Substitutions in a nanobody designed against a fatty-acid-CoA ligase

The target is fatty-acid-CoA ligase from Mycobacterium tuberculosis.

Target sequence: MVDGANHYPEDIEATIQEITGGRVVAIAVPDDRTEKLVTIIELMKRGRTDEEEKNRLRTVKREVASAISRSHRLRVADVVMVAPGSIPVTTSGKVRRSASVERYLHHEFSRLDAMA

Starting nanobody (VHH), numbered sequentially along the chain: EVQLVESGGGLVQPGGSLRLSCAASGSTISNLLLAWYRQAPGKGRELVAGITFSGRTYYADSVKGRFTISRDNAKNTLYLQMNSLRPEDTAVYYCAFYDYDDDSISFKSYWGQGTLVTVSS

Predicted structure:
């Protein structure tokens, strides 16, 4: 349980989707004896310059963390912003949470807010 | 009841090798996320190495190239081969198994009691 309480990942994902509009997956990542909440968010590039995009991504990260804190009383340990198509899905389009955990632990997500 | 028992720790000189074992009972280790952690005196516990659901491995930077994590599903046992040991590797080593629940934001975790590794001349 994240922070000692049961939470449904679909509810967390829905909160973020209201902000970002795209595909989202919420996962638990092992951290010693506890779990970290990690959110992986597909975003279209929208800034006209690198600086505009950096500022937009910073704002999204802040808004997501704040919304999850208010709505679910959870701290988000990591907000991973990625290009569309990065989150593994089933053939019916449903997010694959275990596959996402594996990709996260192997650093296989290309983060929009990181250096190349 | 799931139980994990570490073994293989001991005193070794710098440059030496040890192989740690973590024998599991009460559950199979296939399809679990598996990890070794360590805690040095006066420090927090840190990840050493893990095996994810597909069988792929990952390592902390401080041990990469010197340590090898592996598993034997038939013996229900997780291993850590530690080569080129250094004094800073001195710690209590713990194995951990994580049983992921896709329907919630949680894992059910299982832990051993730890095995002490001392690297000293």
């Amino acid at each position: 349980m994240v922070d000692g309480a049961n939470h449904y990942p679909e509810d967390i994902e829905a909160t973020i989707q209201e902000i970002t509009g795209g595909r989202v997956v919420a996962i638990a990542v092992p951290d010693d004896r506890t779990e970290k909440l990690v959110t992986i968010i597909e975003l279209m590039k929208r800034g006209r310059t690198d600086e505009e995009e950096k500022n937009r991504l910073r704002t999204v990260k802040r808004e997501v963390a704040s919304a999850i804190s208010r709505s679910h009383r959870l701290r988000v340990a990591d907000v991973v912003m990625v290009a569309p198509g990065s989150i593994p899905v089933t053939t019916s389009g449903k997010v694959r949470r275990s596959a996402s955990v594996e990709r996260y632990l192997h650093h296989e997500f290309s983060r929009l807010d990181a250096m190349a | 009841e799931v139980q994990l028992v570490e073994s293989g720790g001991g005193l070794v000189q710098p440059g030496g090798s040890l192989r740690l074992s973590c024998a599991a009972s009460g559950s199979t280790i296939s399809n679990l996320l598996l990890a070794w952690y360590r805690q040095a005196p006066g420090k927090g516990r840190e990840l050493v190495a893990g095996i994810t659901f597909s069988g792929r491995t990952y390592y902390a930077d401080s041990v990469k190239g010197r340590f090898t994590i592996s598993r034997d599903n038939a013996k229900n046992t997780l291993y850590l081969q530690m080569n080129s040991l250094r004094p800073e590797d001195t710690a209590v080593y713990y194995c951990a198994f994580y049983d992921y629940d896709d329907d919630s934001i949680s894992f059910k975790s299982y832990w051993g009691q730890g095995t002490l590794v001392t690297v000293s001349s």

All structures and outcomes here are computed predictions, not measurements.

(1) Y100→D replaces a CDR3 tyrosine that lies against target A28, S98 and V101. The variant is predicted to underperform the running best, here the starting design, by a wide margin. No reliable binding geometry emerges. A short, charged aspartate probably cannot cover this largely nonpolar patch as the ring does.

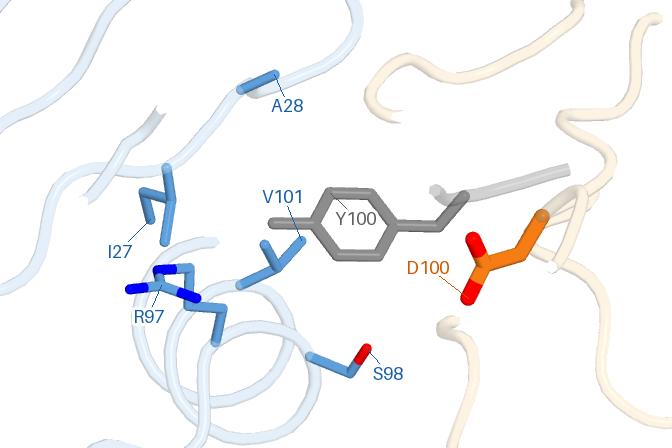
Y100→D laid onto the earlier pose, with the old side chain gray, the new one orange and target residues, including A28, S98 and V101, blue. Here and below, any dashes link polar atoms that lie close in one sampled model; the description keeps to bonds found in a majority of the models.

(2) F53→P + I105→V changes a CDR2 phenylalanine touching target S98 and V101, and a CDR3 isoleucine touching target V2, P9, A26 and I27. Think of the pair as a large downgrade to predicted binding. The nanobody cannot be placed with confidence. Both substitutions remove nonpolar surface, and proline may also distort CDR2, but this variant does not separate their effects.

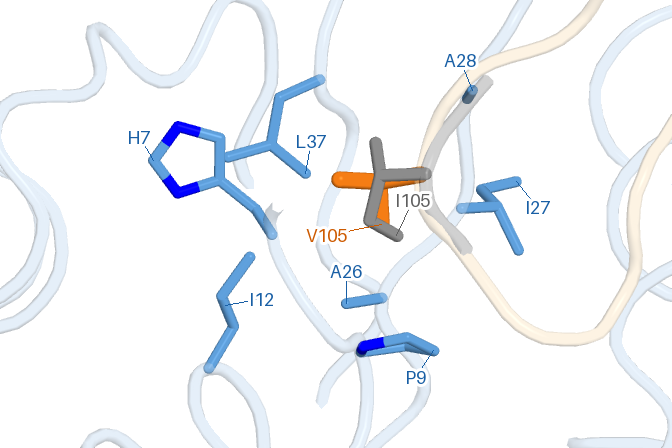
The I105→V substitution of the pair, near target P9, I12, A26 and I27.

(3) I105→V alone trims the isoleucine that meets target V2, P9, A26 and I27. Following this substitution, predicted binding is reduced. The pose is again uncertain, and valine may be too short to fill the hydrophobic site. The loss is smaller than in variant 2, suggesting that F53→P carries its own cost.

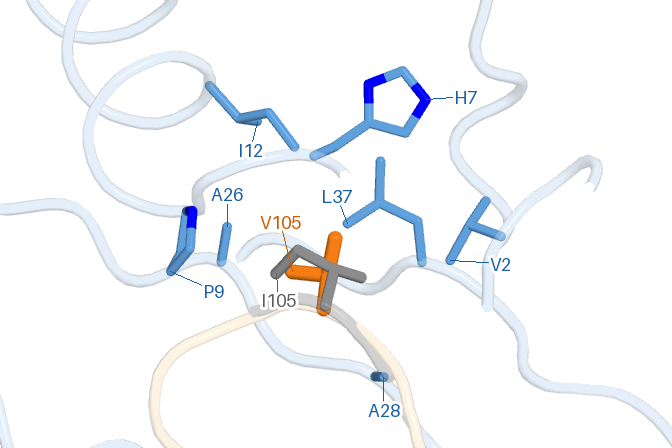
I105→V among target V2, P9, I12, A26 and L37.

(4) Y100→W enlarges the aromatic residue resting on target A28, S98 and V101. In predicted standing, it falls far below the running best. With no dependable pose, its contacts are unknown. Taken with variant 1, the result suggests that the site depends on tyrosine's size and shape, beyond aromatic character alone.

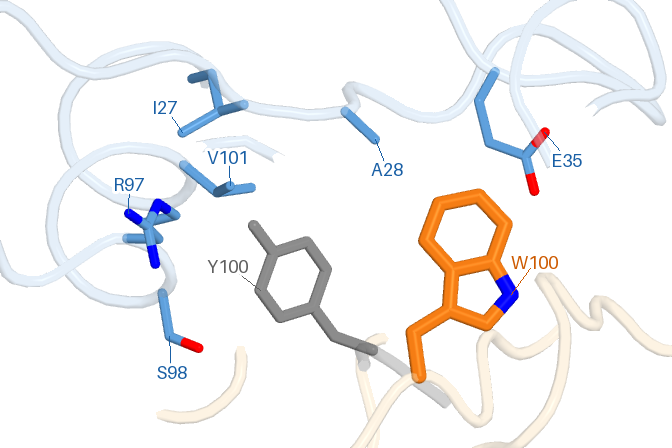
Y100→W laid onto the earlier pose, beside target A28, S98 and V101.

(5) Y58→N replaces the CDR2 tyrosine that leans on target L105 and H106. This amounts to a major downgrade in computed binding. The complex has no well-defined arrangement. A small polar amide is probably a poor cover for these two side chains on the target helix.

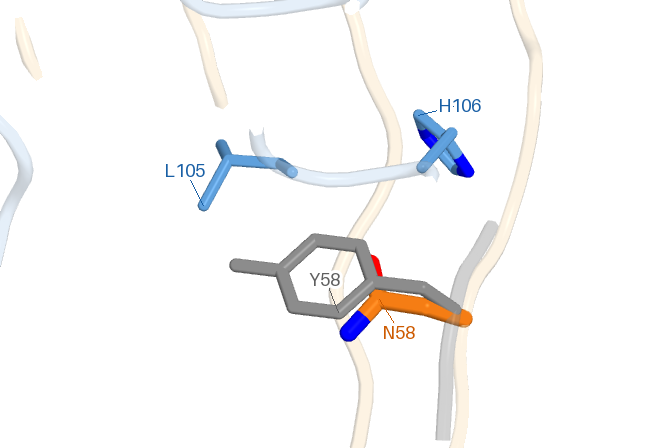
Y58→N beside target L105 and H106.

(6) T52→W replaces a CDR2 threonine that sits against target E102, L105 and H106 and hydrogen-bonds to E102 and H106. With this substitution, modelled binding is weakened. No trustworthy pose results. Tryptophan removes the hydroxyl and likely brings too much bulk close to the helix.

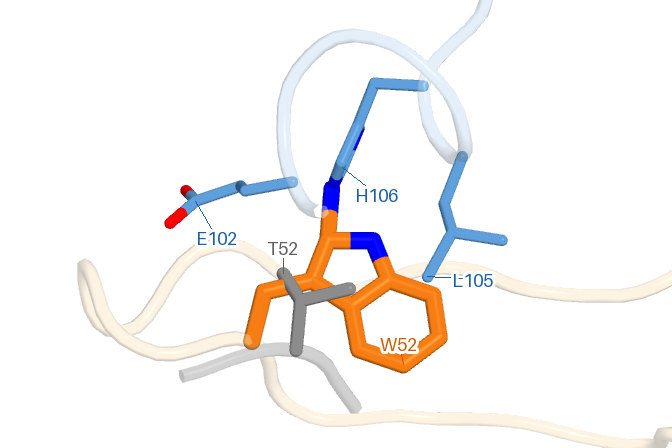
T52→W facing target E102, L105 and H106.

(7) Y98→W changes a CDR3 tyrosine that contacts target P30 and hydrogen-bonds to the backbone of target D32. The variant is predicted to underperform the running best. Its placement is unresolved, but the larger ring plausibly cannot reproduce both the packing and the position of the tyrosine hydroxyl.

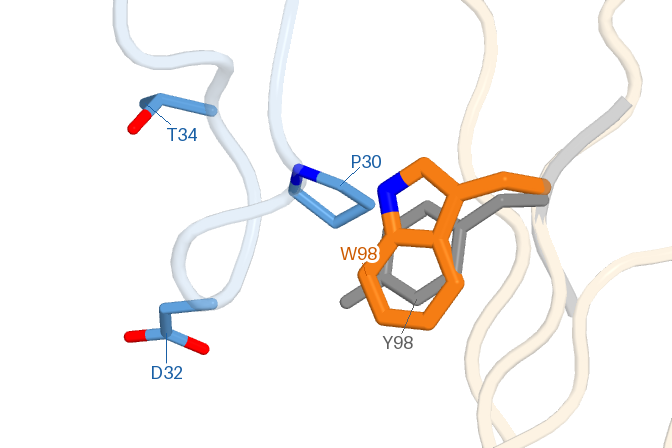
Y98→W laid onto the earlier pose, near target P30, D32 and T34.

(8) D103→N + S104→K alters two CDR3 residues at the fringe of the interface, the first grazing target Y8 and P9, the second target H7 and P9. Think of the pair as an upgrade to predicted binding, and the variant becomes the running best. The new side chains still make only glancing contact, with K104 also nearing target N6, while binder S106 leaves target M1. These contacts do not explain the gain. A less negative loop may suit a region that includes target E10, though neither substitution can be credited alone.

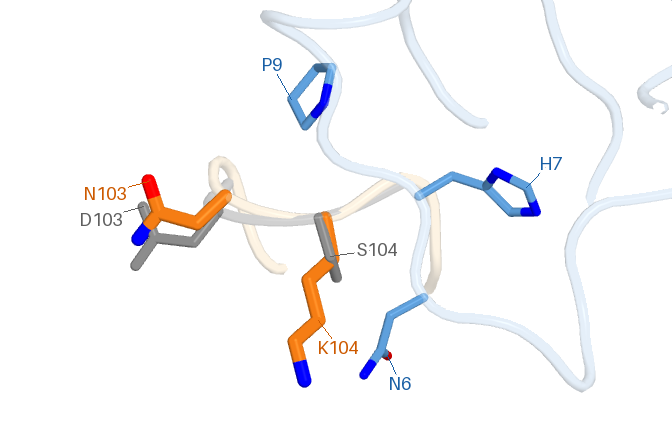
D103→N + S104→K near target N6, H7 and P9.

(9) Y58→H + S106→G replaces the tyrosine on target L105 and H106 and a CDR3 serine that brushes target A28 and E35. Following the pair, expected binding is reduced. H58 keeps only target H106, and G106 skims target G4, A28 and E35. The backbone of binder F107 gains a hydrogen bond to target E35, while binder Y37 loses its bond to the target D32 backbone. A more polar residue at 58 or a looser CDR3 could be responsible.

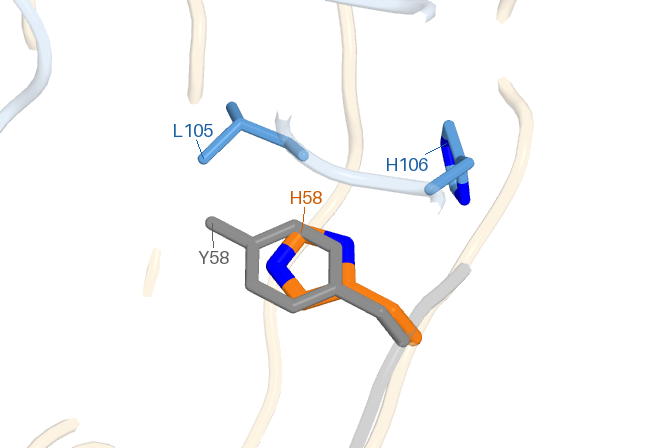
The Y58→H substitution of the pair, with target L105 and H106.

(10) R56→G removes a CDR2 side chain that lies along target H106 and forms a salt bridge with target E108. In predicted standing it roughly matches the running best, which is retained. The glycine backbone hydrogen-bonds to target H106. Binder F53 gains packing and a backbone hydrogen bond with target E102, as binder T52 loses its bond to that residue. Either the salt bridge contributes little or the new contacts offset its loss.

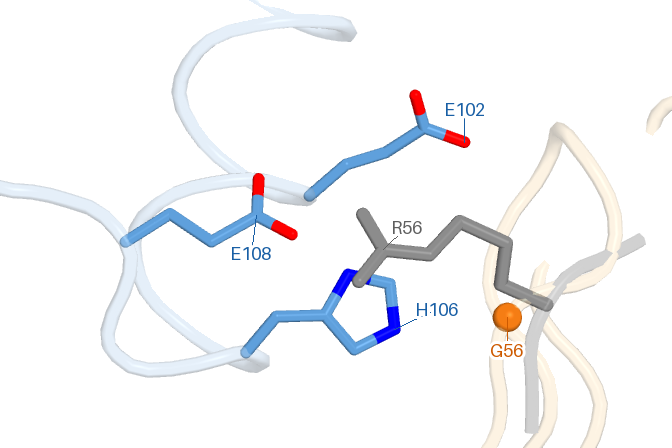
R56→G near target E102, H106 and E108.

(11) R56→D reverses the charge of the same arginine, the partner of target H106 and E108. This is a large downgrade to modelled binding. No credible pose is found. Since glycine is tolerated, the likely cause is repulsion between aspartate and target E108, and perhaps E102.

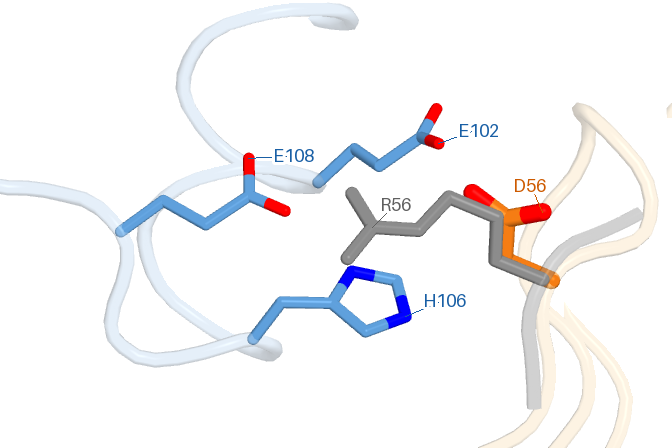
R56→D near target E102, H106 and E108.

(12) Y58→L puts an aliphatic side chain in place of the ring on target L105 and H106. Following this substitution, predicted binding is enhanced, and L58 joins N103 and K104 in the running best. Leucine keeps both contacts, and the backbone of binder F53 gains a hydrogen bond to target E102. Binder Y37 loses its bond to target D32, and binder T52 its packing against target E102. A compact hydrophobe appears to fit this helix surface better than tyrosine or asparagine.

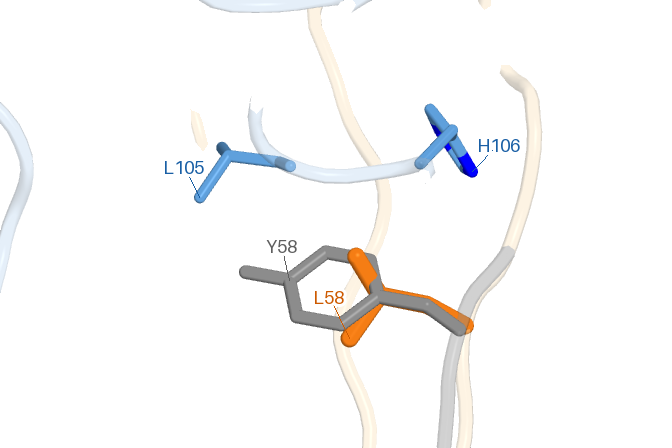
Y58→L beside target L105 and H106.

(13) S54→I + S106→R replaces a CDR2 serine that hydrogen-bonds to target E102 through both backbone and side chain, and the serine lightly touching target A28 and E35. The pair is predicted to underperform the running best. I54 rests against target E102 with neither bond, while R106 bonds to the backbone of target G4. Among other shifts, binder Y37 regains its bond to target D32, but binder T52 and D102 lose theirs to target H106 and S98, respectively. The weakened polar network of CDR2 is a plausible cause, although R106 may contribute.

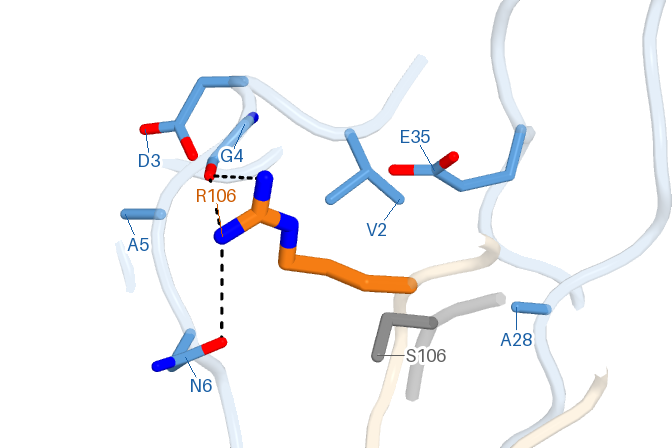
The S106→R substitution of the pair, near target G4, A28 and E35.

(14) L34→M changes a CDR1 residue with no persistent target contact. Think of it as neutral for predicted binding, and it is not carried forward. Methionine likewise stays off the target, which probably explains the result, although binder T52 recovers its packing against target E102.

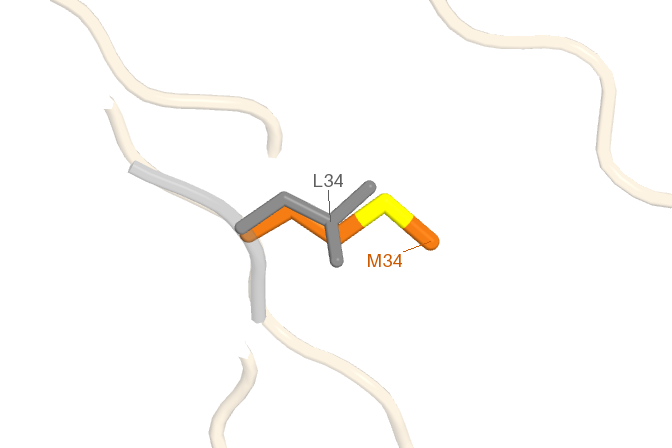
L34→M, with no target residue close enough to be drawn.

(15) T52→M + S106→T replaces the threonine that bonds to target E102 and H106 and touches L105, along with the serine bordering target A28 and E35. After these substitutions, computed binding is reduced. M52 contacts all three helix residues without hydrogen bonds, and binder F53 loses its backbone bond to target E102. T106 gains a bond to target E35, and binder K104 settles against target N6. As with T52→W, losing the small hydroxyl side chain may be the cost, but T106 is not tested alone.

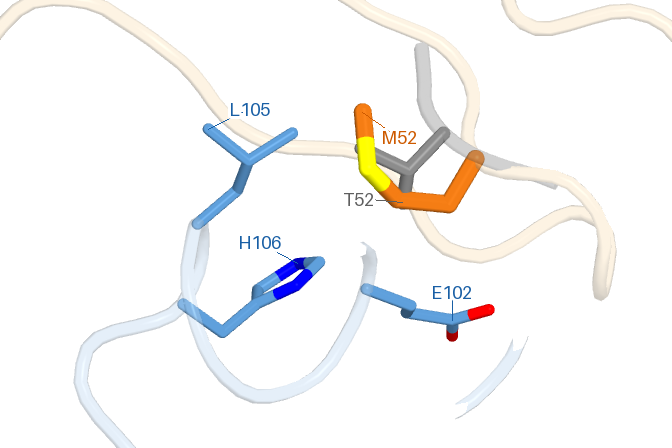
The T52→M substitution of the pair, facing target E102, L105 and H106.

(16) L58→W + I105→Q changes the leucine on target L105 and H106 and the isoleucine now nestled among target P9, I12, A26, I27, A28 and L37. Its predicted standing is far below the running best. The nanobody shifts, leaving W58 against target P30 and L105, and Q105 against target E10. Framework residues Y37 and L47 form new bonds to the target backbone, while binder R45 loses its salt bridge with target D32. Glutamine probably suits the hydrophobic pocket poorly and tryptophan may crowd the helix, but their shares are unknown.

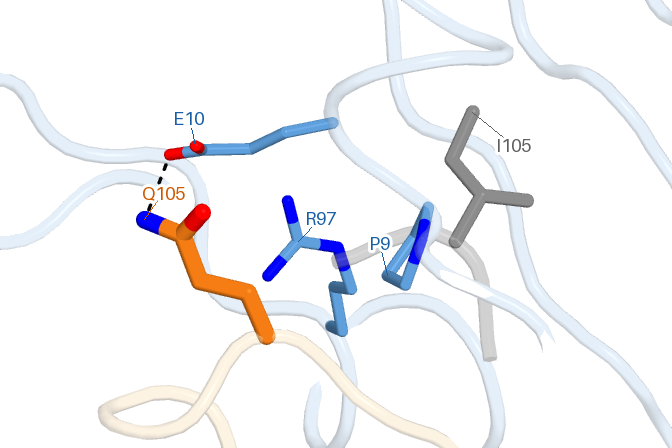
I105→Q with the old binder laid onto the new pose, near target P9, E10 and R97.

(17) D101→T + F107→L replaces a CDR3 aspartate with no stable target contact and a phenylalanine that covers target A28, V29, P30 and E35, its backbone bonded to E35. The pair is an upgrade to expected binding and enters the running best. T101 remains off the target, and L107 keeps every contact except V29. Binder N103 now meets target P9 and bonds to E10, and binder Y37 regains its bond to target D32, while binder D102 loses its bond to target S98. Less negative charge, a smaller hydrophobe or both may let CDR3 seat better.

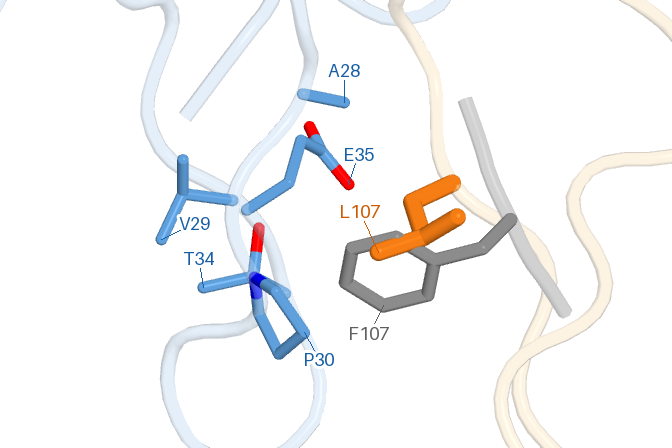
The F107→L substitution of the pair, beside target A28, V29, P30 and E35.

(18) L58→Q puts an amide in place of the leucine, which at this stage contacts only target H106. Following this substitution, predicted binding is reduced. Q58 keeps that contact and bonds to the backbone of target L105, but binder T52 loses its packing against target L105 and its bond to H106. The added bond apparently does not repay the disturbance to T52.

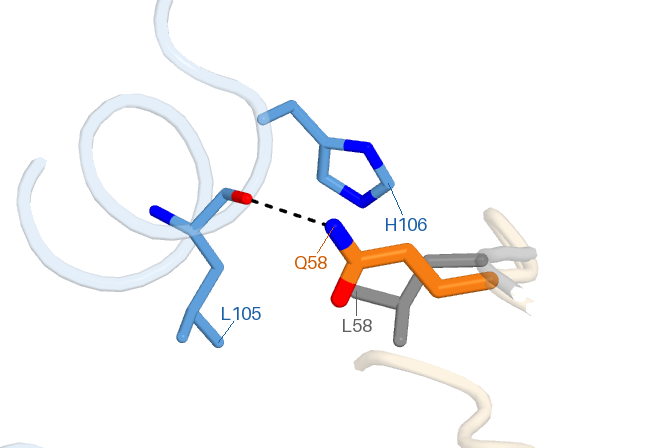
L58→Q beside target L105 and H106.

The best design overall is variant 17, carrying Y58→L + D101→T + D103→N + S104→K + F107→L. It is predicted to bind far better than the starting design, and its interface is modelled with confidence.

Final sequence: EVQLVESGGGLVQPGGSLRLSCAASGSTISNLLLAWYRQAPGKGRELVAGITFSGRTLYADSVKGRFTISRDNAKNTLYLQMNSLRPEDTAVYYCAFYDYTDNKISLKSYWGQGTLVTVSS

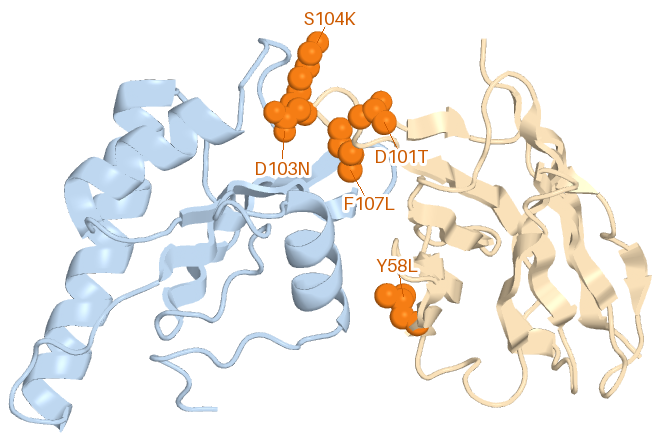
The final complex, with the target pale blue, the binder pale orange and the side chains that differ from the start as orange spheres.

Along the target helix from S98 to H106, the predictions favor small hydrogen-bonding residues flanked by hydrophobic ones. Binder T52 and S54 supply hydroxyls to target E102, with T52 also bonding to H106, and binder F53 covers target S98 and V101. Leucine is the best residue tried at binder position 58. Position 56 accepts arginine or glycine, so its salt bridge appears dispensable.

In CDR3, the predictions favor tyrosines at 98 and 100, against target P30 and target A28 and V101, respectively, and isoleucine at 105 in the pocket formed by target P9, I12, A26 and L37. They also favor a less acidic loop bearing T101, N103 and K104, with leucine at 107 over target A28 and P30, although these gains come only from paired substitutions. Framework residues Y37, R45 and W111 surround target D32 but are untested.

The predictions disfavor aspartate at binder position 56 or 100, tryptophan at 52, 98 or 100, amides at 58, and the shorter valine at 105. On the weaker evidence of pairs, they also argue against proline at 53, a nonpolar replacement for the hydroxyl at 52 or 54, and a polar side chain at 105.